# Mutating an antibody Fv against a cyclophilin-like domain

The target, a cyclophilin-like domain-containing protein: MTTREIKNGTKINMHFGSTVIPGILNDSEPARELISRLPFTIHASRYEFDVCGVMEKPLSFTDEDLIPGWKNGDIDFTTRGDYFTILFDNEENCYGEFVNLGVIDCEPSTMDSLNGSFDILIELA

The starting antibody Fv: VH: EVQLQESGPSLVKPSQTLSLTCSVTGDVDKLHKWSWIRKFPGNKLEYMGYINNRDYTLYHPSLKSRISITRDTSKNQYYLQLNSVTTEDTATYYCASDYLDVWGAGTTVTVSS VL: DIVLTQSPATLSVTPGDSVSLSCRASQSVINSLHWYQQKSHESPRLLIKYATESLSGIPSRFSGSGSGTDFTLSINSVETEDFGMYFCQQDRIRAPTFGGGTKLEIK

Structure prediction before any mutation:
Amino acid sequence: MTTREIKNGTKINMHFGSTVIPGILNDSEPARELISRLPFTIHASRYEFDVCGVMEKPLSFTDEDLIPGWKNGDIDFTTRGDYFTILFDNEENCYGEFVNLGVIDCEPSTMDSLNGSFDILIELA
Amino acid sequence: EVQLQESGPSLVKPSQTLSLTCSVTGDVDKLHKWSWIRKFPGNKLEYMGYINNRDYTLYHPSLKSRISITRDTSKNQYYLQLNSVTTEDTATYYCASDYLDVWGAGTTVTVSS
Amino acid sequence: DIVLTQSPATLSVTPGDSVSLSCRASQSVINSLHWYQQKSHESPRLLIKYATESLSGIPSRFSGSGSGTDFTLSINSVETEDFGMYFCQQDRIRAPTFGGGTKLEIK
């Protein structure tokens, strides 16, 4: 199983309580905007195939930043509802377009142990 | 301001291909994707699929083997093809922009021999 | 697929009544739940997006509430032009699905 490949990415750590999920952010303008906000905390909940929370301050993007669907492991921003989301399942039946910010730097199945709601601290690694 | 209009045959024979056109006018440069939705007798709505401004398509799994959505950007037209139709494909067909913000008026298609 | 269950199926009221229409999702859609009105021989008209956001030009008597799995469309003081069908629709990262509708009709 392979995640999206990122060249020259920015390493981050996402703290789900005591569990740390490593990630790599890409160099897109939306990702650089997110990087400029680090460290920050977002409230998110586990759902069937993602961990998702509403961003109070949405990211800026252009049409060039939108991609259809996702690969499992993606760290995305959704323009529909201003969600920050980590998508780890169901890449074969994607709906919609997303702003990809990066990927988790572990197997997507690592997310299977995360349940409930979290205040996720996100910071540079 | 955007307007969408569906056109095509009102009657199609079983086993044939249903072909519909969505014509889009107005401020079209702001649109990113175009969807097809159908409404069956009895008011049940079914999302069929979309095409976006980069020619990516997504289709409902139950239709994937027989549906095709294409476009002609020079005409601002978006096309639905549904192969091997049966009487169960009788419905009113709508096109809609982006995330179903604006819908066309719909065109009713009857599949009958 | 996420199943949206609307209740009641039919709601008979006198103009001037205030009503609430329910939509329940089989899984959380957070706030990605939208409400449409469709009158006979018309296309669907978007009333409320993202559970609570009214569109420009929609009368203020329409309002939406709820999040997660339980959503309500409220119509304060129903007017004669409000009679017709109301659908909820979700689109949180799954293909859109629609509720079965609530018919609002004159008593």

The site is mostly loops and strands. On one side, the target presents aromatic Tyr47, Phe49 and Tyr83 alongside acidic Glu48 and Asp50. Elsewhere it offers Arg80, a loop running from Glu92 to Glu97, and a stretch from Asp63 to Pro68.

Binder residues are labelled HC (heavy chain) or LC (light chain), and unlabelled residues belong to the target. Numbering is sequential along each chain, rather than following an antibody scheme. All structures and binding outcomes here are computed, not measured. Each trial mutates the incumbent, the best design so far, which stays in place unless beaten.

## Trial 1: HC Tyr50 to Lys, LC Arg92 to Ala, LC Ile93 to Val

This variant's predicted affinity is far lower than the starting design's. It has no reliable docked structure, so only the old contacts offer clues. HC Tyr50 lay against Tyr95, LC Arg92 formed a salt bridge with Asp50, and LC Ile93 nestled against Phe49, Trp70 and Phe98. Any of these could be the costly one to disturb.

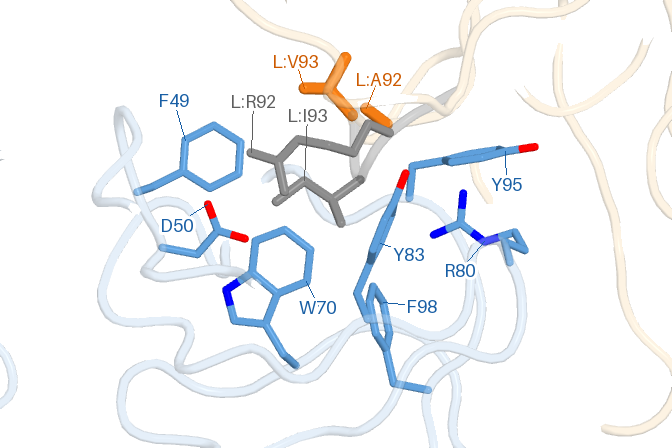
LC Ile93 to Val and LC Arg92 to Ala, overlaid on the earlier pose near Phe49 and Asp50, with old side chains gray, new ones orange and target residues blue. Dashes in these pictures mark polar contacts in a single prediction; the text follows the consensus of the predictions, so the two can differ.

## Trial 2: HC Val28 to Ile

Following this mutation, the complex shows essentially unchanged predicted binding. Neither side chain keeps a steady hold on the target, so the extra carbon probably has little to act on.

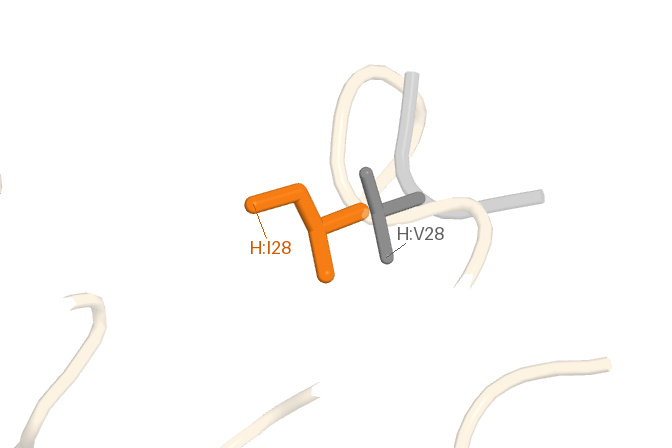
HC Val28 to Ile, with no target residue close enough to draw.

## Trial 3: HC Asn52 to Leu, LC Arg94 to Tyr

Against the incumbent, this pair likely loses on binding by a wide margin. HC Leu52 cannot keep asparagine's hydrogen bond to Glu97. LC Tyr94 gives up the Glu48 salt bridge and Phe49 contact to lean on Tyr95, while HC Tyr47 and HC Tyr50 lose their grip on that same ring.

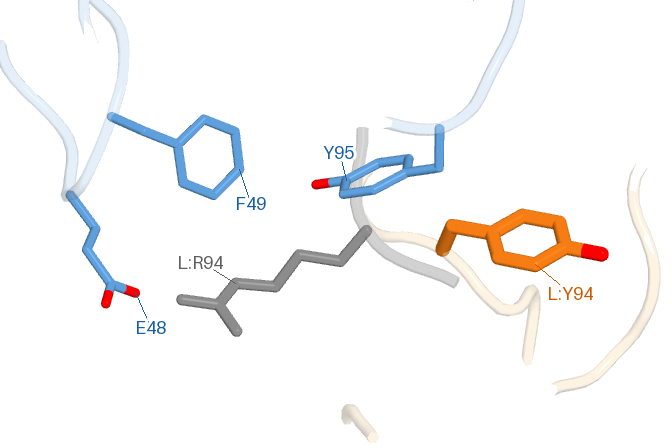
LC Arg94 to Tyr, with Glu48, Phe49 and Tyr95.

## Trial 4: HC Asn52 to Thr

The threonine variant has higher predicted affinity and becomes the incumbent. The contacts don't explain why: HC Thr52 only grazes Glu97, and the hydrogen bond is gone. Evidently that bond is dispensable in the model.

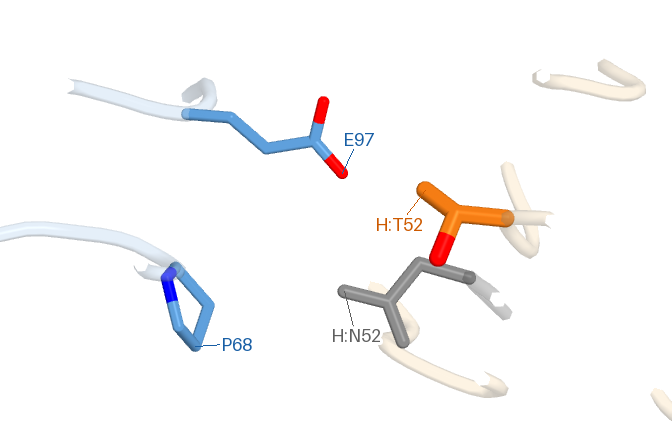
HC Asn52 to Thr, with Pro68 and Glu97.

## Trial 5: HC Asn53 to Ser, LC Asn31 to Gln

With these mutations, modelled binding improves, and both carry forward. HC position 53 loses only a faint contact with Asp63. LC Asn31 hydrogen-bonded to Tyr83; the longer glutamine rests against that ring, bonds to it through its own backbone, and reaches the backbone of Gly81. That reach plausibly helps, though neither mutation is tested alone.

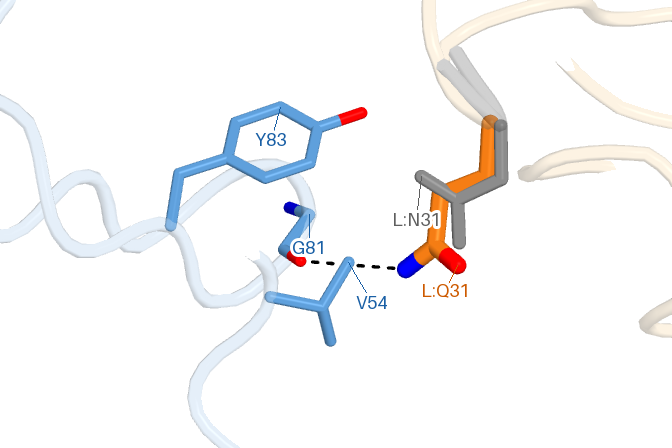
LC Asn31 to Gln, with Val54, Gly81 and Tyr83.

## Trial 6: HC Tyr56 to Ser, LC Arg94 to Pro

This pair likely loses to the incumbent on binding. HC Ser56 is too small to cover Pro68 as tyrosine did. LC Pro94 touches Phe49 and Tyr95 but has no charge to offer Glu48.

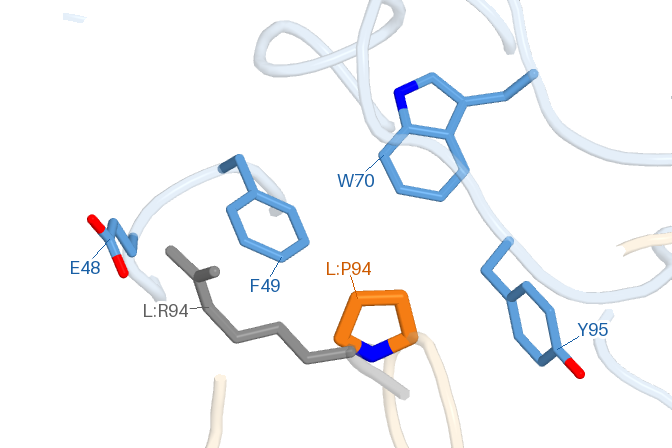
LC Arg94 to Pro, with Glu48, Phe49, Trp70 and Tyr95.

## Trial 7: LC Arg94 to Tyr

Predicted affinity for this variant is far below the incumbent's. Tyrosine again trades Glu48 and Phe49 for Tyr95, and neighboring LC Asp91 and LC Arg92 lose contacts with Arg80 and Tyr83, respectively. In this setting, the new ring appears to be poor compensation for the salt bridge.

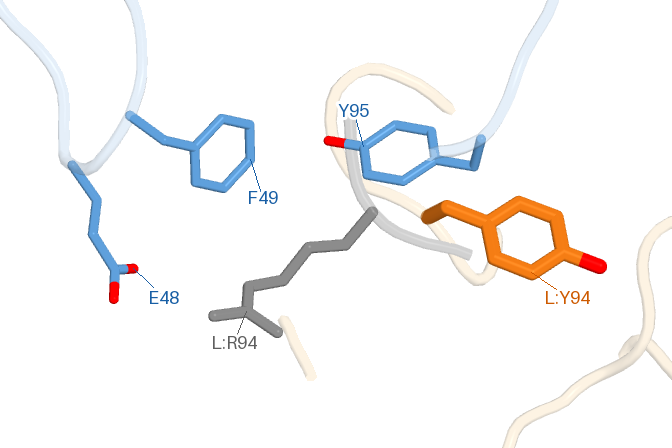
LC Arg94 to Tyr, with Glu48, Phe49 and Tyr95.

## Trial 8: HC Tyr50 to Glu, HC Thr52 to Ser

After these mutations, the complex shows severely impaired binding in the model. HC Glu50 still meets Tyr95 and even hydrogen-bonds to it, while HC Ser52 falls away from Glu97. Replacing a broad ring with a carboxylate, which is costly to shield from water, may outweigh the new bond.

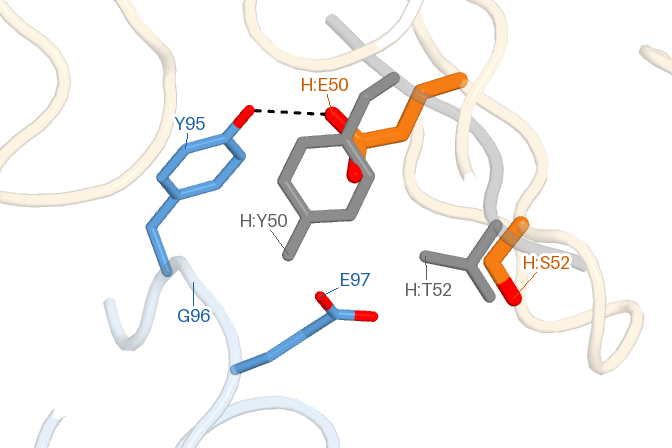
HC Tyr50 to Glu and HC Thr52 to Ser, with Tyr95, Gly96 and Glu97.

## Trial 9: HC Tyr99 to Trp, LC Gln31 to Trp, LC Ala95 to Val

Against the incumbent, this trio likely loses heavily on binding. No dependable binding mode emerges. All three side chains grow, so crowding is possible where HC Tyr99 met Arg80 or LC Gln31 met Gly81 and Tyr83.

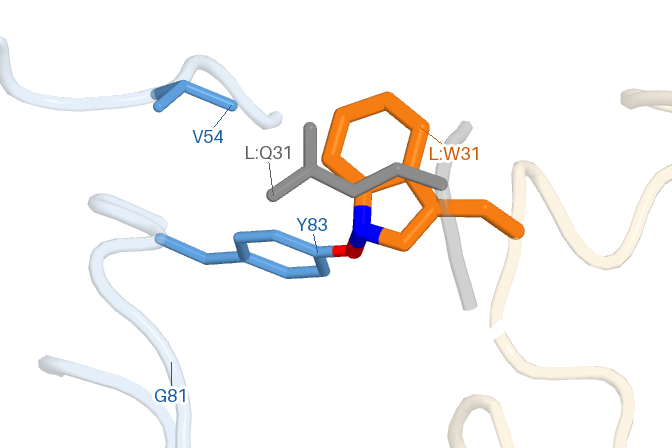
LC Gln31 to Trp, with Val54, Gly81 and Tyr83.

## Trial 10: HC Tyr50 to Glu, HC Leu58 to Val, LC Ala95 to Thr

This variant's computed affinity is lower than the incumbent's. HC Glu50 now only brushes Tyr95, whereas HC Val58 preserves leucine's contact there and LC position 95 stays marginal. The missing ring is the natural suspect.

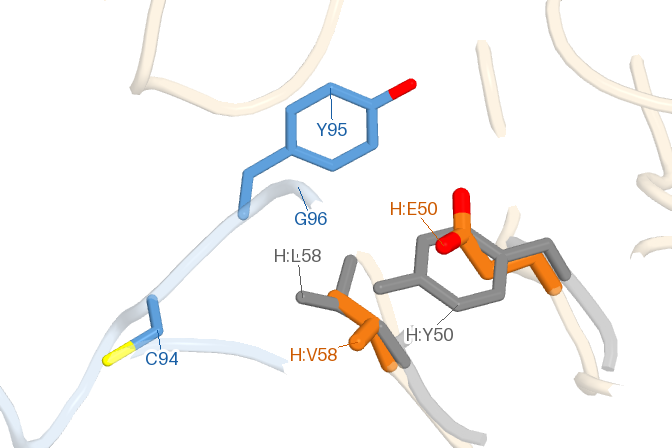
HC Leu58 to Val and HC Tyr50 to Glu, with Cys94, Tyr95 and Gly96.

## Trial 11: LC Ile30 to Met, LC Arg92 to Asn

Following these mutations, predicted binding deteriorates sharply, and the model cannot settle on a placement. Branched LC Ile30 sat among Tyr47, Cys52 and Tyr83, a spot that flexible methionine may suit less well. Neutral LC Asn92 cannot replace the salt bridge to Asp50.

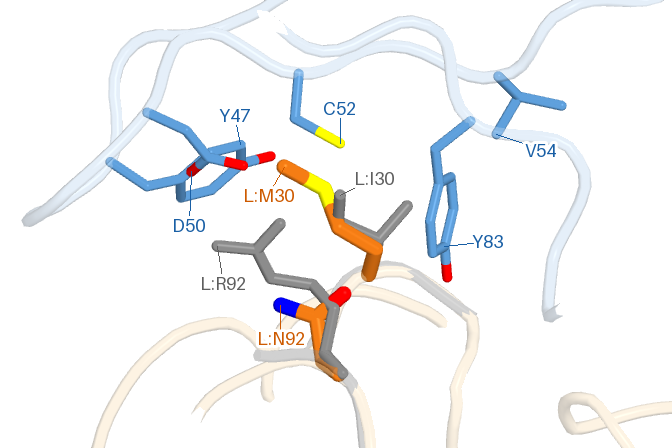
LC Ile30 to Met and LC Arg92 to Asn, overlaid on the earlier pose near Tyr47, Asp50, Cys52 and Tyr83.

## Trial 12: HC Tyr99 to Phe, LC Arg92 to Glu, LC Arg94 to Thr

This combination likely loses to the incumbent on binding, and by a lot. Its docking is too uncertain to read. The arginines that paired with Asp50 and Glu48 are gone, and LC Glu92 could repel Asp50. The effect of removing HC Tyr99's hydroxyl cannot be separated out.

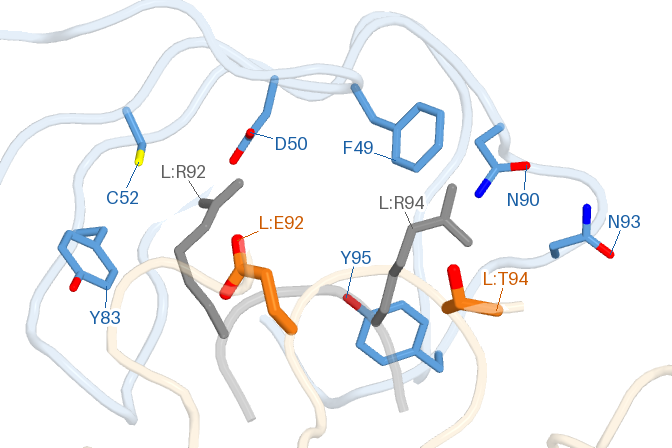
LC Arg92 to Glu and LC Arg94 to Thr, with Phe49, Asp50, Tyr83 and Tyr95.

## Trial 13: HC His32 to Arg, HC Arg54 to Lys, LC Ala95 to Pro

Modelled affinity for this variant is far lower, with no trustworthy complex to inspect. HC Arg54 had bonded to Asp63's backbone, but the other two positions had little contact, leaving the drop largely unexplained. Proline might distort the LC loop that carries Arg92 and Arg94.

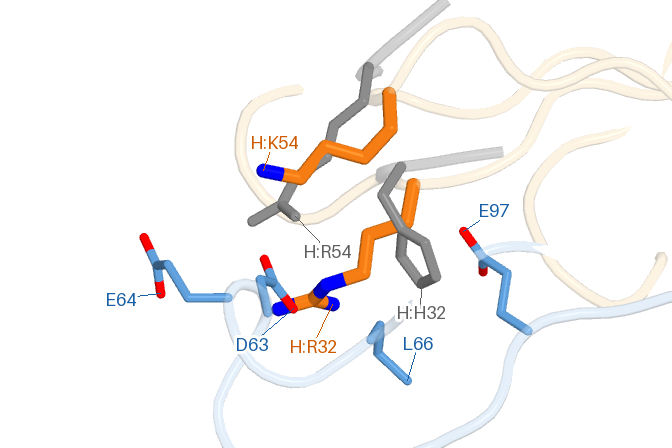
HC Arg54 to Lys and HC His32 to Arg, overlaid on the earlier pose near Asp63, Glu64, Leu66 and Glu97.

## Trial 14: HC Lys33 to Leu, HC Thr52 to Leu, LC Arg94 to Tyr

With these mutations, the complex shows improved predicted binding, and all three join the incumbent. HC Leu33 removes a positive charge that sat close to Arg80. HC Leu52 spreads across Pro68, Gly96 and Glu97, where threonine hardly reached. LC Tyr94 leaves Glu48 and Phe49 for Asn93 and Tyr95, and HC Tyr50 gains a hydrogen bond to Cys94's backbone.

The same residues at HC 52 and LC 94 fared badly in trial 3, so context matters. Relieving repulsion with Arg80 may let the binder settle against the Tyr95 loop. However, HC Leu33 is never tested alone, and the trial 5 mutations are now present too.

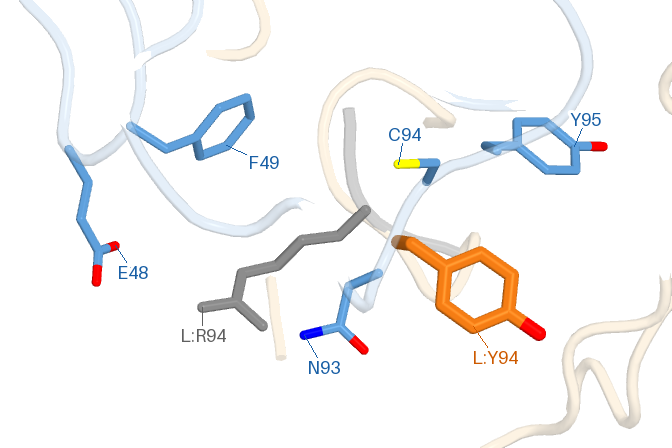
LC Arg94 to Tyr, with Glu48, Phe49, Asn93 and Tyr95.

## Trial 15: HC Arg54 to Lys, LC Tyr94 to Phe

This pair likely ties with the incumbent on binding and is not kept. HC Lys54 preserves the Glu97 salt bridge and the bond to Leu66's backbone. LC Phe94 loses Asn93 but stays against Tyr95. The charge and the ring seem to be what count.

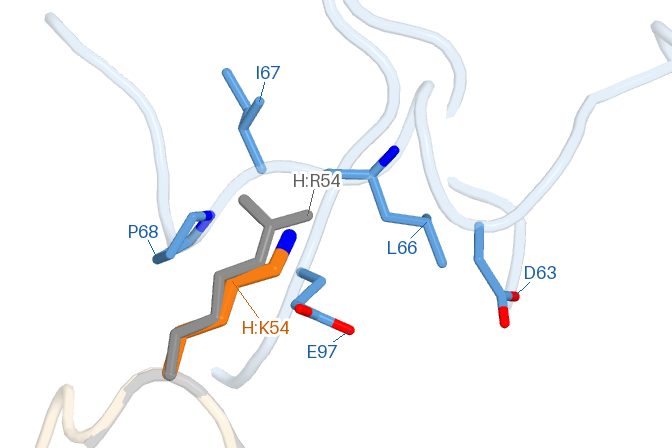
HC Arg54 to Lys, with Leu66, Pro68 and Glu97.

## Trial 16: HC Tyr99 to His, LC Ile30 to Met

The variant's predicted affinity falls far short of the incumbent's. LC Met30 retains isoleucine's partners and adds Gly53. The smaller HC His99 keeps Arg80 but loses Tyr95, Gly96 and the bond to Glu97's backbone. That retreat could explain the drop, though methionine may contribute.

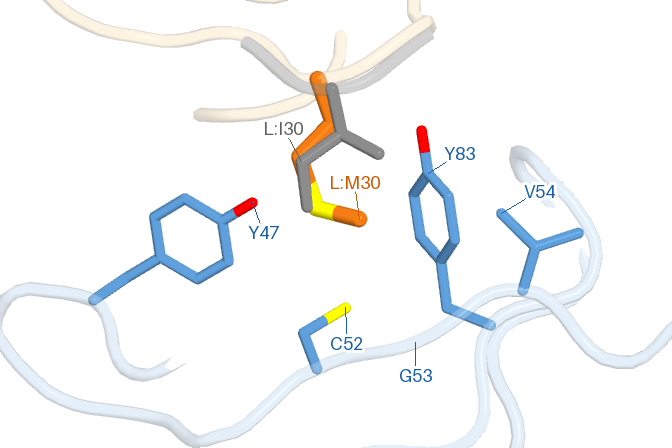
LC Ile30 to Met, with Tyr47, Cys52, Gly53 and Tyr83.

## Trial 17: HC Tyr50 to Val

Following this mutation, modelled binding is greatly impaired. Valine still touches Tyr95 but cannot hydrogen-bond to the backbones of Cys94 and Gly96. Across the interface, LC Gln31 also loses contacts. A small hydrophobe apparently cannot replace tyrosine's long ring and hydroxyl.

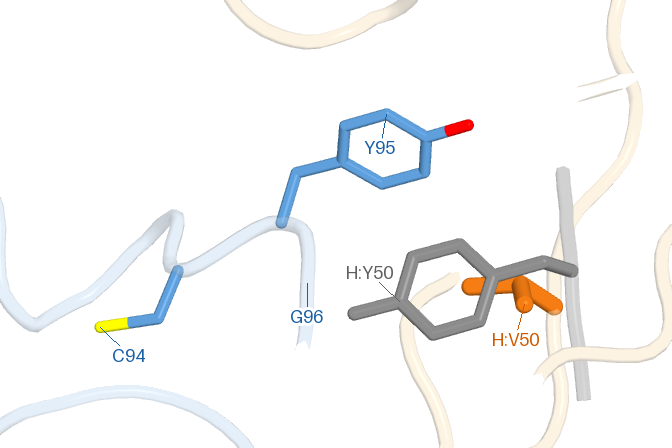
HC Tyr50 to Val, with Cys94, Tyr95 and Gly96.

## The final design

The best design comes from trial 14. It carries HC Lys33 to Leu, HC Asn52 to Leu (by way of Thr), HC Asn53 to Ser, LC Asn31 to Gln and LC Arg94 to Tyr. It is predicted to bind far better than the start, with a confidently modelled interface.

Its sequence: VH: EVQLQESGPSLVKPSQTLSLTCSVTGDVDKLHLWSWIRKFPGNKLEYMGYILSRDYTLYHPSLKSRISITRDTSKNQYYLQLNSVTTEDTATYYCASDYLDVWGAGTTVTVSS VL: DIVLTQSPATLSVTPGDSVSLSCRASQSVIQSLHWYQQKSHESPRLLIKYATESLSGIPSRFSGSGSGTDFTLSINSVETEDFGMYFCQQDRIYAPTFGGGTKLEIK

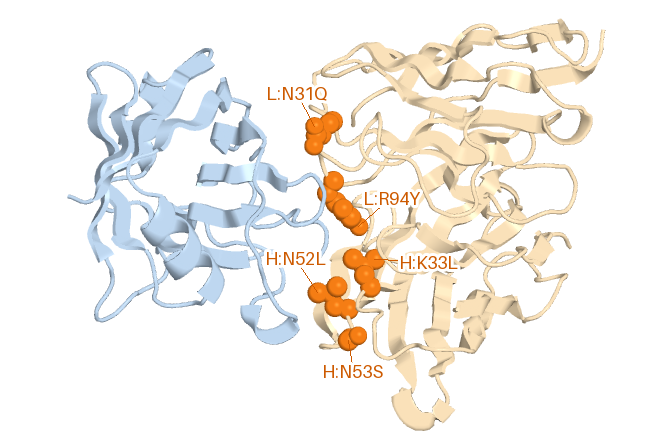
The final complex, with the target pale blue, the binder pale orange and side chains that differ from the start as orange spheres.

## What this target wants

The predictions favor aromatic cover for the Tyr95 loop, with hydrogen bonds to its backbone. HC Tyr50 has the clearest support, with HC Tyr99 alongside. Around Pro68 and Glu97, they favor leucine at HC 52, tyrosine at HC 56, and arginine or lysine at HC 54. HC 33, near Arg80, seems better uncharged.

On the Tyr83 side, the favored arrangement is branched LC Ile30, long polar LC Gln31, hydrophobic LC Ile93 against Phe49, and LC Arg92 paired with Asp50. LC 94 depends on its surroundings: arginine facing Glu48 suits the earlier designs, while an aromatic ring works alongside HC Leu33 and HC Leu52.

The predictions argue against small or charged residues at HC 50, removing the positive charge at LC 92, and replacing HC Tyr99 or LC Ile30. Only the HC 50 warning is backed by a mutation made alone; the others rest on combinations and are less certain.